# A nanobody against a Rothia TY-Chap domain

The surface this nanobody covers is a face of β-strands on a TY-Chap N-terminal domain-containing protein from Rothia, where aliphatic and aromatic side chains lie among polar and charged ones, with loops around the edge. The target sequence may represent just one domain of that protein. All structures and binding effects described here come from computed models of the complex, and none has been measured.

Target sequence: MIWQEFEVHLFSTIINFTARTILIIGASNEQGKTGVPFAQFAGINALYGGNTDLVAAICGENVPEDMATFTPQQRDDLQQLGFTPSDDGMTWQRRLPWPAMSHVIWDTVRASTLRLRDIGGIESPDQLTYKAWRYPSNSTKNENDIGDKKLRIPELGIRREQQ

Starting nanobody: QVQLQESGGGSVQAGGSLTLSCAASGYTFGLNSMGWFRQAPGKENEGVAAIHTNYGATTYADSVKGRFTISRDNAKDTVYLRMNSLKPEDTAIYYCASSDSYVLIWATFQYWGQGTQVTVSS

In silico complex, binder last:
């Protein structure tokens, strides 16, 4: 799969995202697990009611397994895509109301490929794996709803992490 | 799969201290965060403290900042919650939890222990 196809698949996955769903895409490590660099998407409930928000995050500069120094242009590009760095340097994040306009979703896809392809040097989406889950209906715990710990997203077009 | 076992709960007088432990087993390789939650009687579950697995970045609920410290021992796959200056309002069942999420968002925690009771008497 080429990167342009992956971007379309990721866009389609995000536009159909539902509440309580987490997706992590990253370089496959030597155990076949989804590792670093990564992109993550989290559908969460709004803090004070309302609709589900989406938190999009990409691997930041201070992740020990993939320490990176972004160029000034790369940081500017991420800011133009609406992303800001976390205080601990582990991520750059954008929180947006859900559902979002399609151009905003494309911005999160571009931030993901900027981090994975351009900064991370990943040559092909075939080097990526994903993991996904749906957490219980209560945001922290639900005794009657354990969620789905191994959610499948075959439309993403990359391998799910092994095991 | 990932299994979490809490220990160290008990009863203590106000102003006292307790340390909770959570041992992780199963597939602990690749866990990206661990944390502690609590549920007081008649209240909703709330996040207390969380830590990134690889380099120890932490976050705390405002109600426990300065009194509670989360730490980890990677060699033992164990996290600790040191609770100092305990108050009656800290009385709760405390749950260990873990997540594959790289973002410390309380809602994303996916594996849970069975809980340990902490009781703080006046």
């Amino acid at each position: 799969m080429i990167w342009q196809e992956f971007e379309v698949h990721l866009f389609s996955t995000i536009i159909n995202f539902t509440a309580r769903t987490i997706l992590i895409i990253g370089a496959s490590n030597e155990q076949g697990k989804t590792g670093v660099p990564f992109a993550q998407f989290a559908g969460i409930n709004a803090l004070y009611g309302g609709n589900t928000d989406l938190v999009a995050a990409i691997c930041g500069e201070n992740v020990p397994e993939d320490m990176a120094t972004f160029t000034p242009q790369q940081r500017d590009d991420l800011q133009q895509l609406g992303f800001t760095p976390s205080d601990d340097g582990m991520t750059w994040q954008r929180r947006l109301p859900w559902p979002a306009m399609s151009h905003v979703i494309w911005d999160t896809v571009r931030a993901s490929t900027l981090r994975l392809r351009d900064i991370g040097g990943i040559e092909s989406p075939d080097q990526l794996t994903y993991k996904a889950w749906r957490y219980p209906s209560n945001s922290t715990k639900n005794e009657n709803d354990i969620g789905d710990k191994k959610l499948r997203i075959p439309e993403l077009g990359i391998r799910r992490e092994q095991q | 799969q990932v299994q979490l076992q809490e220990s160290g709960g008990g009863s203590v007088q106000a102003g006292g201290s307790l340390t909770l432990s959570c041992a992780a087993s199963g597939y602990t390789f690749g866990l990206n965060s661990m944390g502690w939650f609590r549920q007081a009687p008649g209240k909703e579950n709330e996040g207390v403290a969380a830590i990134h697995t690889n380099y120890g970045a932490t976050t705390y609920a405002d109600s426990v900042k300065g009194r509670f410290t989360i730490s980890r021992d990677n060699a033992k796959d164990t996290v600790y919650l040191r609770m100092n200056s305990l108050k009656p309002e800290d009385t709760a069942i405390y749950y260990c939890a873990s997540s594959d999420s790289y973002v410390l968002i309380w809602a994303t925690f996916q594996y849970w222990g069975q809980g340990t009771q902490v009781t703080v008497s006046s």

Residues are numbered sequentially along each chain, without an antibody numbering scheme. At the start, the binder's CDR3 stretches across the target's strands, meeting Ile22, Phe38, Gln40, Ile44, Val55, Lys131 and Trp133 among others. CDR2 rests on the target's loop residues Asn62, Pro64 and Met90. Every edit is in the binder, and each variant is made from and compared with the working design, the best one up to that point.

## CDR3 on the strand face

The edit p.Asp100Glu is predicted to strengthen binding. Like the aspartate, the glutamate lies against target Lys131 and Trp133, forms a salt bridge with Lys131, and stays near the like charge of target Glu161. The extra methylene may let it reach the lysine more comfortably, although the local contacts show no difference. In CDR2, binder His52 gains a hydrogen bond to target Asp88. This variant becomes the working design.

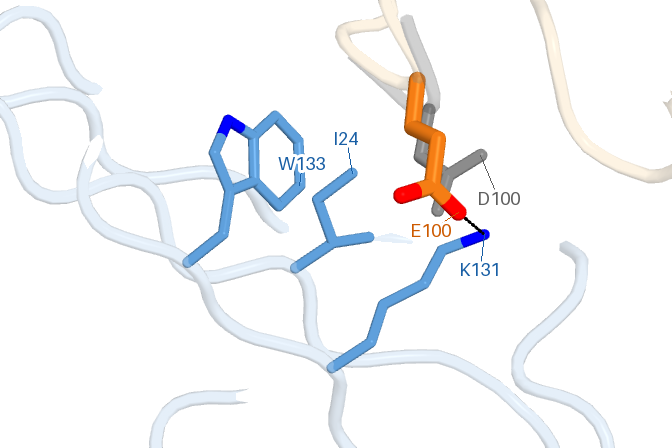
The edit p.Asp100Glu, with the old side chain in gray, the new one in orange, and target Ile24, Lys131 and Trp133 in blue. These views use one predicted model apiece and draw its polar contacts as dashes; the description keeps to bonds found in a majority of the models.

With p.Ala107Leu, also in CDR3, predicted affinity is essentially unchanged. The alanine touches target Ile44 and Tyr135, whereas the leucine holds only Tyr135. The site apparently has room for a larger side chain, but added hydrophobic bulk alone brings no benefit. The working design keeps alanine.

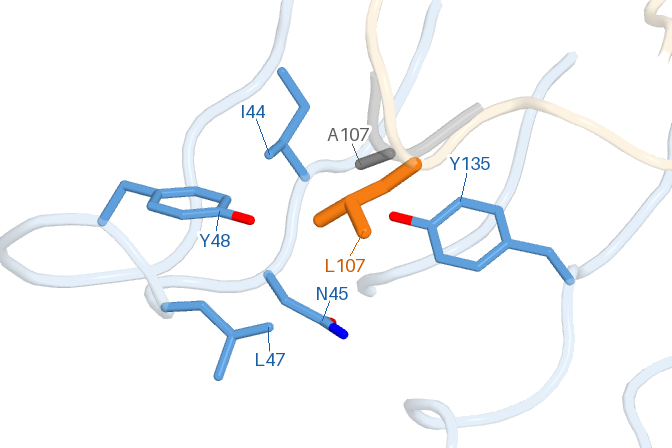
Position 107 in p.Ala107Leu, near target Ile44, Asn45 and Tyr135.

For p.Ser101Asn, predicted affinity is far lower. The serine donates or accepts a hydrogen bond at target Gln40, in one of the strands. With asparagine, the complex cannot be modelled reliably, so there are no new contacts to interpret. An amide can also hydrogen-bond, which suggests that the trouble is its size or geometry. Serine is retained.

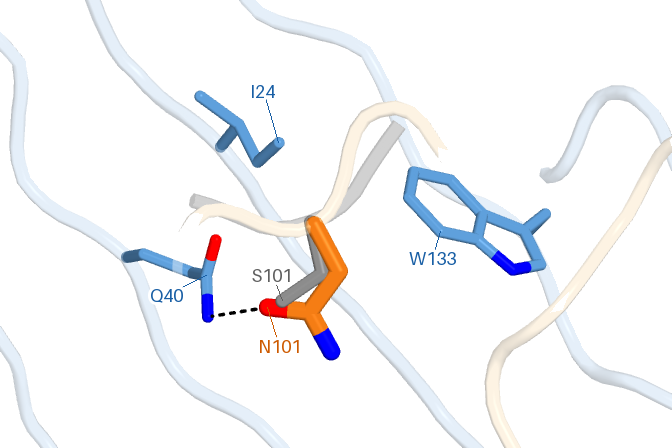
The edit p.Ser101Asn beside target Ile24, Gln40 and Trp133.

The edit p.Trp106Phe is predicted to be helpful. Neither aromatic ring has a consistent contact with the target, so the interface does not explain the gain. The smaller ring might change how CDR3 sits against the rest of the nanobody, but that is conjecture. Phe106 joins Glu100 in the working design.

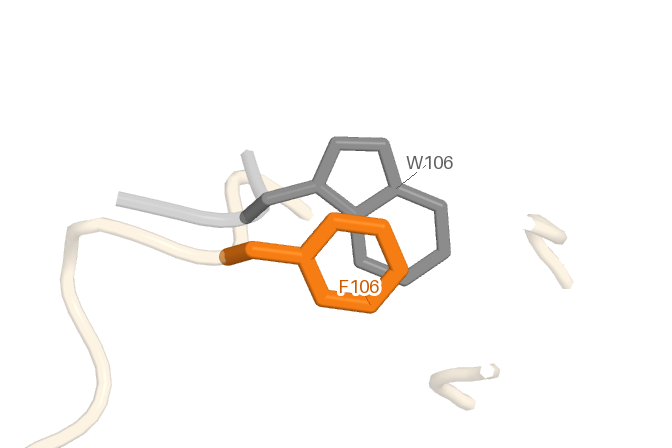
The edit p.Trp106Phe, with no target residue near enough to be drawn.

## CDR1, CDR2 and the Phe38 patch

In CDR1, p.Leu31Asp is predicted to weaken binding severely. The leucine has no lasting contact with the target, but the aspartate brings a negative charge close to target Glu65. Binder Tyr27 also loses touch with target Lys33, while binder Ala107 picks up Ile44. Repulsion is a plausible cause, and it would mean that even a position without contacts has to suit the charges nearby. The edit is dropped.

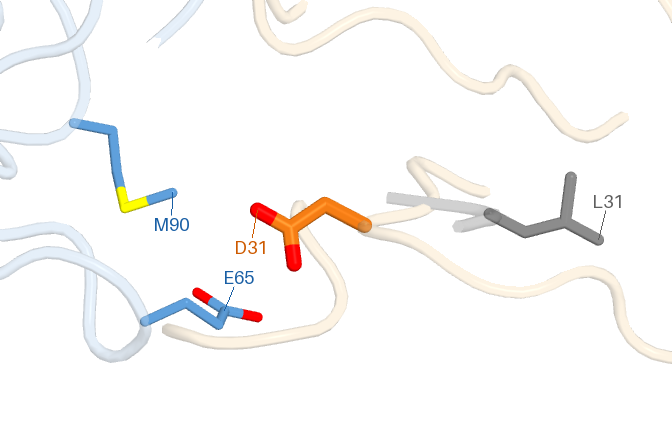
The edit p.Leu31Asp near target Glu65 and Met90, with the old binder superimposed on the new pose.

The variant p.His52Ser + p.Tyr102Pro is expected to be a much weaker binder. His52, which in the working design leans on target Met90, becomes a serine with no stable partner. In CDR3, Tyr102 covers target Ile24 and Phe38 and hydrogen-bonds through its backbone to Gln40. Proline keeps only Phe38, and since it lacks an amide hydrogen and restricts the backbone, it may be unable to support that bond. CDR1 also lets go of target Lys33. The loss cannot be divided between the two edits, and neither is kept.

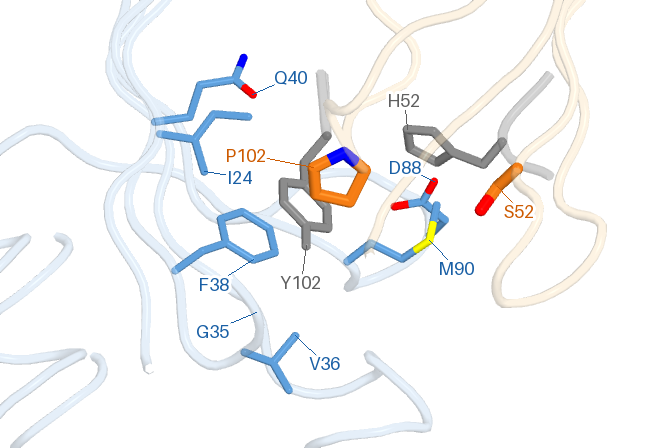
The edits p.His52Ser + p.Tyr102Pro, with target Ile24, Phe38, Gln40, Asp88 and Met90.

## CDR3 around Ile44

With p.Ile105Glu + p.Ala107Glu, predicted affinity increases greatly. Ile105 sits against target Ile44 and Val55; the glutamate gives up Val55, keeps Ile44 and forms a salt bridge with target Arg95. Ala107 touches only target Tyr135 at this stage, whereas Glu107 also meets Ile44 and Asn45 and hydrogen-bonds to both the backbone and the side chain of Asn45.

Glutamate probably suits this patch because its methylenes can lie along a nonpolar surface while its carboxylate reaches polar groups at the edge. CDR2 adjusts as well: binder Tyr55 hydrogen-bonds to target Asn62, and binder Asn54 takes over from His52 against Met90. The gain belongs to the pair of edits, and both enter the working design.

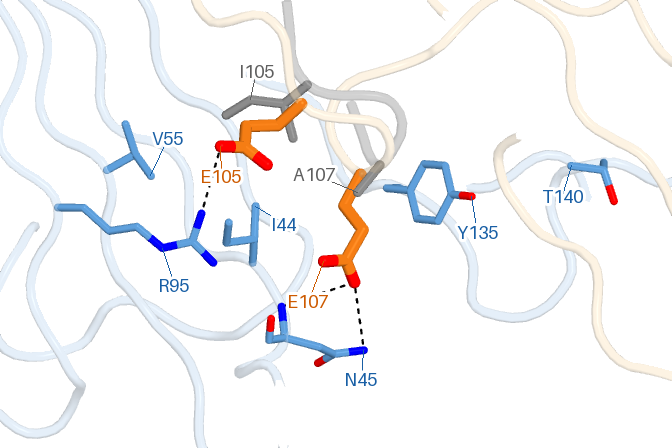
The edits p.Ile105Glu + p.Ala107Glu among target Ile44, Asn45, Val55, Arg95 and Tyr135.

The edit p.Glu107Thr is predicted to be harmful. Threonine only grazes target Ile22, Ile44, Asn45 and Tyr135, and the hydrogen bonds to Asn45 disappear. Because Glu105 is still present, this comparison shows that position 107 matters in its own right. Together with the neutral leucine result, it suggests that the site rewards a polar group with enough reach to engage Asn45. Glu107 stays.

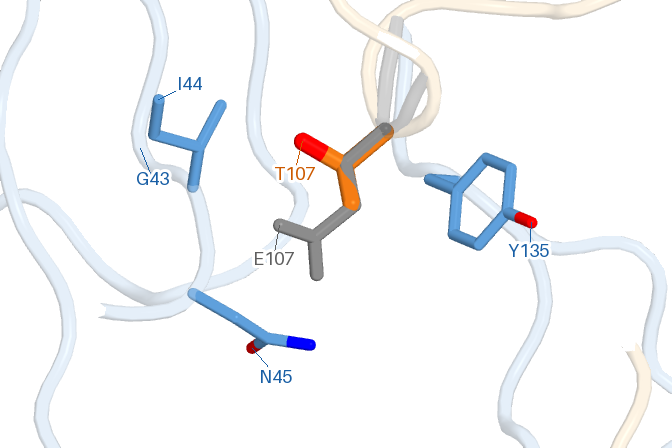
The edit p.Glu107Thr next to target Ile44, Asn45 and Tyr135.

## CDR3 along Gln40 and Trp133

Predicted affinity decreases sharply with p.Ser101Phe. In the working design, the serine hydrogen-bonds to target Gln40 and nestles against Trp133. The phenyl ring instead meets target Ile22, Gln40, Phe41, Ala42 and Val55, but the binder's pose shifts and its Asn54 and Tyr55 lose contacts with target Pro64 and Asn62. The ring's new contacts seem to come at the price of displacing the nanobody. As with asparagine, the likely lesson is that this spot fits only a small side chain, and serine remains.

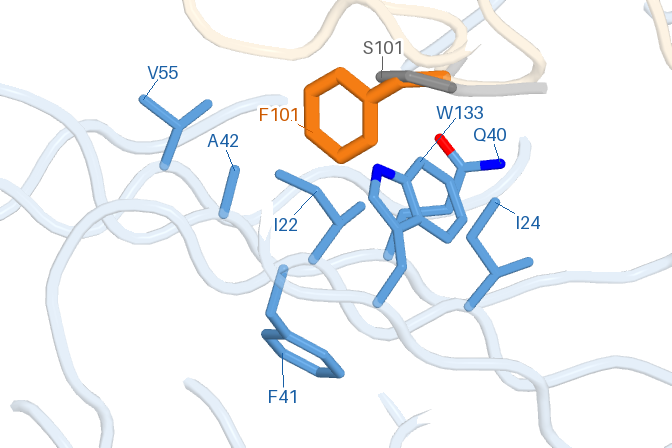
The edit p.Ser101Phe among target Ile22, Gln40, Phe41, Ala42, Val55 and Trp133.

Near the end of CDR3, p.Gln110Val is predicted to weaken binding substantially. The glutamine rests on target Trp133, and the valine keeps that contact and adds Lys149, so the local contacts do not account for the loss. Farther away, binder Val103 leaves target Gln40 and Tyr55 loses a hydrogen bond to Asn62. A short, β-branched residue may seat the loop differently from a flexible glutamine. The working design is unchanged.

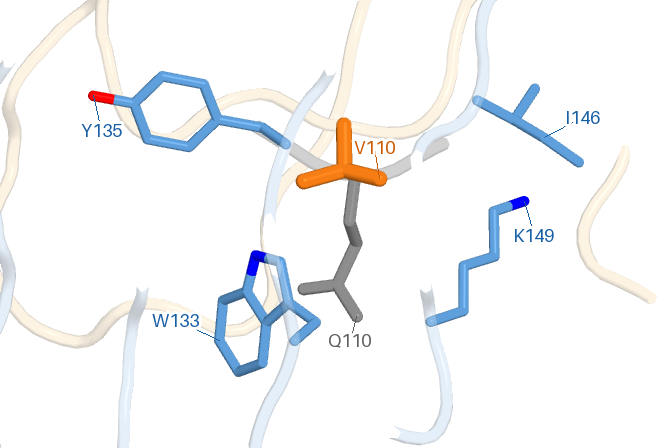
The edit p.Gln110Val, with target Trp133, Tyr135, Ile146 and Lys149.

The variant p.Tyr102Thr is expected to be a far weaker binder. Threonine preserves the Phe38 contact and the backbone hydrogen bond to target Gln40, and even adds a side-chain bond to Gln40. It no longer reaches target Ile24, however, and binder Glu100 comes away from Trp133. The added hydrogen bond appears to be a poor exchange for a ring that spans Ile24 and Phe38. Tyrosine is kept.

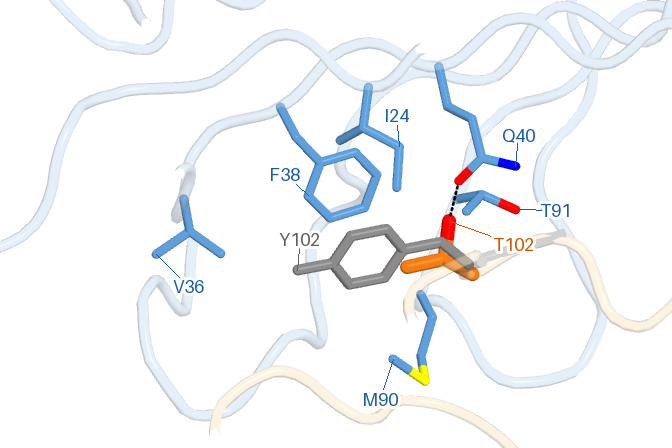
The edit p.Tyr102Thr near target Ile24, Phe38 and Gln40.

For p.Tyr111Ser, predicted affinity is lower. This CDR3 tyrosine lies against Lys149 in a target loop, and serine makes no persistent contact. An aromatic ring is a good partner for the long side chain of lysine, so losing that pairing is a reasonable explanation. The edit is not carried forward.

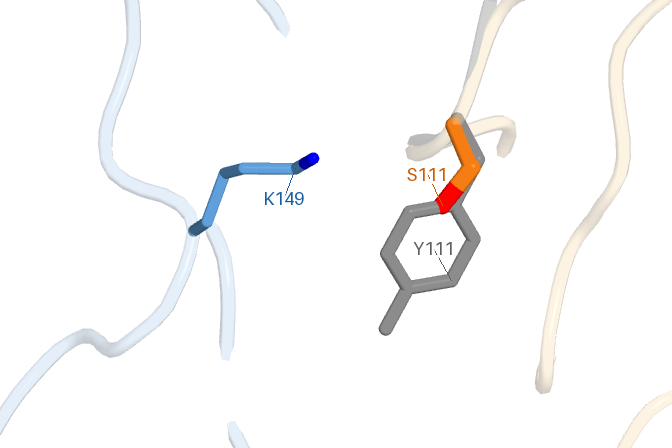
The edit p.Tyr111Ser beside target Lys149.

## The outer loops and the central strands

In CDR1, p.Tyr27Phe is predicted to be harmless, though it offers no gain. The tyrosine only brushes target Lys33, and the phenylalanine has no regular contact at all. The hydroxyl therefore seems to contribute little at this edge of the interface. The working design retains Tyr27.

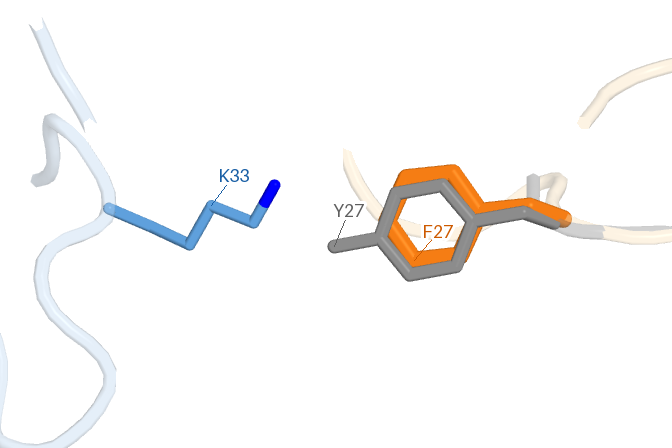
The edit p.Tyr27Phe near target Lys33.

With p.Ser99Ile + p.Gln110Trp, both in CDR3, predicted affinity decreases steeply. Ser99 is at the margin of target Trp133, whereas isoleucine meets Ile22 and Tyr135. Trp110 abandons the glutamine's Trp133 contact for target Arg20, Asn45 and Tyr135, with hydrogen bonds to Pro136 and Asn138. The pose shifts, pulling binder Asn54 off target Pro64 and Met90 and breaking the bond from Tyr55 to the Asn62 backbone. The added bulk probably pushes the binder out of place, though either edit could be responsible. Both are discarded.

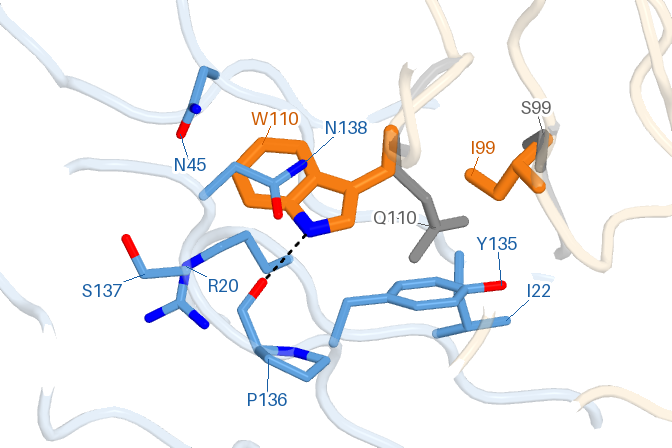
The edits p.Ser99Ile + p.Gln110Trp with target Arg20, Ile22, Asn45, Tyr135, Pro136 and Asn138, the old binder overlaid on the new pose.

In CDR2, p.His52Leu is predicted to weaken binding. The histidine now hydrogen-bonds to target Asp88; leucine cannot, and settles against Met90 instead. Its neighbours in the binder suffer too, as Asn54 loses Pro64 and Met90 and Tyr55 loses a hydrogen bond to Asn62. The histidine may help hold CDR2 in register with these target loops, and it stays.

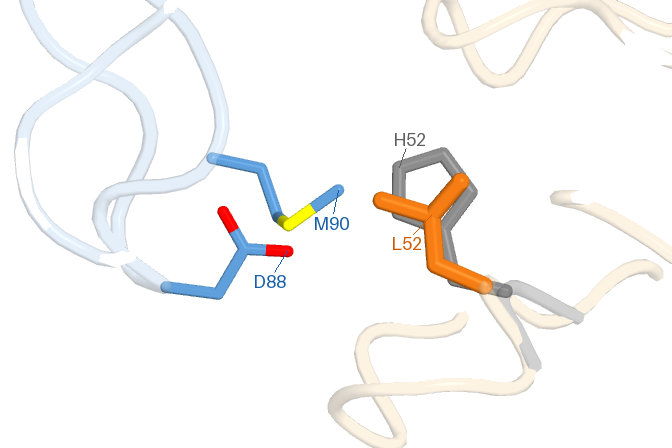
The edit p.His52Leu between target Asp88 and Met90.

The combination p.Ala57Arg + p.Ser99Arg is predicted to be very harmful. In CDR2, Arg57 turns the alanine's faint contact with target Asp88 into a salt bridge. In CDR3, Arg99 lies on target Tyr135, where the serine only skims Trp133. The pose moves, and CDR2 again loses its hold on Pro64, Met90 and the Asn62 backbone. Both variants that enlarge position 99 show this pattern, which casts suspicion on that position, but each carries a second edit. Neither arginine is adopted.

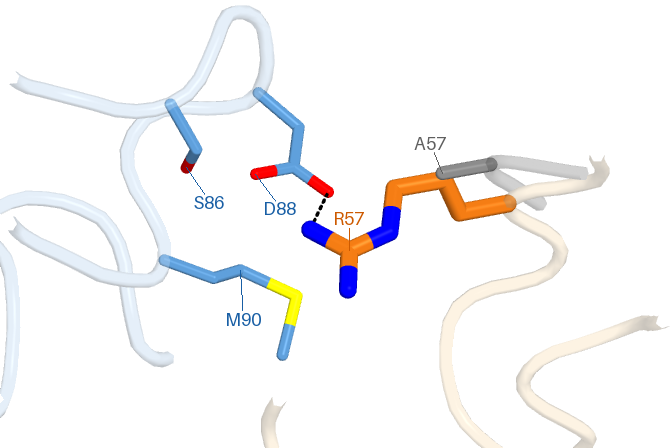
The edit p.Ala57Arg near target Ser86, Asp88 and Met90.

With p.Tyr102Trp, predicted affinity is much lower. The indole keeps target Phe38 and the backbone bond to Gln40, but it trades Ile24 for Val36, Val63 and Met90. Binder Tyr55 also loses a hydrogen bond to target Asn62, and Glu107 separates from Tyr135. Proline, threonine and tryptophan all forfeit Ile24, which suggests that the particular fit of tyrosine matters more than size or aromaticity alone. Tyr102 remains.

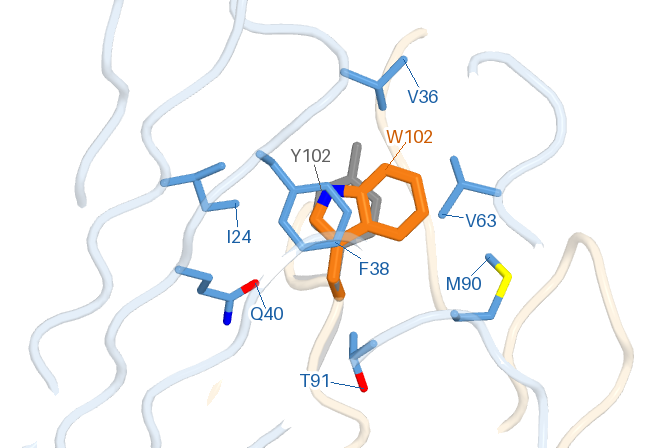
The edit p.Tyr102Trp among target Ile24, Val36, Phe38, Gln40, Val63 and Met90.

The variant p.Phe109Leu is expected to be a weaker binder. Both side chains make only glancing contact with target Trp133 and Tyr135, so the interface offers no clear reason. The phenyl ring may support the shape of CDR3 from within. The edit is left out.

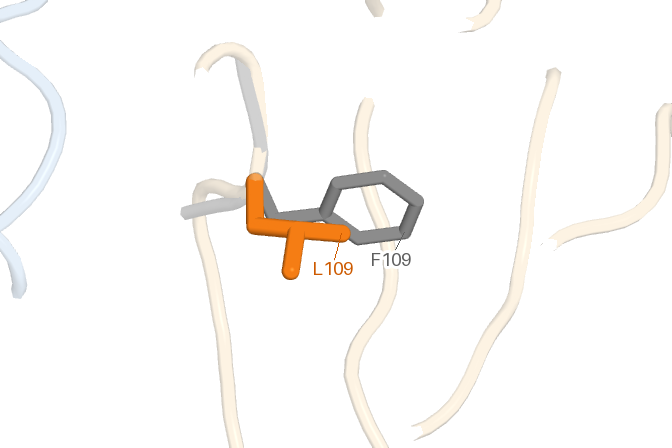
The edit p.Phe109Leu, with no target residue within drawing range.

## The whole interface

The best design overall is p.Asp100Glu + p.Ile105Glu + p.Trp106Phe + p.Ala107Glu. It is expected to be a much stronger binder than the starting nanobody, and its interface is modelled with confidence.

Final nanobody: QVQLQESGGGSVQAGGSLTLSCAASGYTFGLNSMGWFRQAPGKENEGVAAIHTNYGATTYADSVKGRFTISRDNAKDTVYLRMNSLKPEDTAIYYCASSESYVLEFETFQYWGQGTQVTVSS

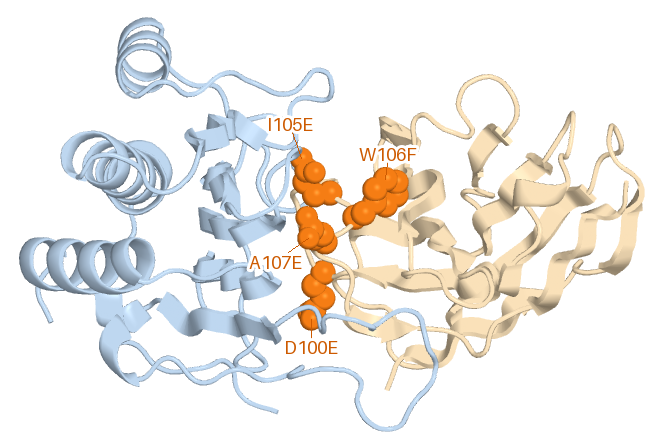
The final complex, with the target in pale blue, the binder in pale orange, and side chains that differ from the start as orange spheres.

The predictions favor a CDR3 that fits closely across the strands and places glutamates at their polar edges. Binder Glu100 pairs with target Lys131, Glu107 engages Asn45, and Glu105 pairs with Arg95, although Glu105 has not been assessed alone. In the centre, the models prefer a small serine at 101 against target Gln40 and Trp133, and tyrosine at 102 across Ile24 and Phe38, with its backbone bonded to Gln40. They also favor Gln110 on target Trp133, Tyr111 against Lys149, and phenylalanine at 106 and 109, for reasons the contacts leave open. In CDR2, binder His52, Asn54 and Tyr55 supply a second anchor on target Asp88, Met90, Pro64 and Asn62.

The predictions argue against larger side chains at binder position 101, against either shrinking or enlarging Tyr102, and against a negative charge at 31 near target Glu65. Bulk at 99 is suspect, and neither valine at 110 nor a variant with tryptophan there fares well. Above all, they favor keeping CDR2 and CDR3 seated together: every variant that shifts the pose has a much lower predicted affinity, however attractive its new contacts look.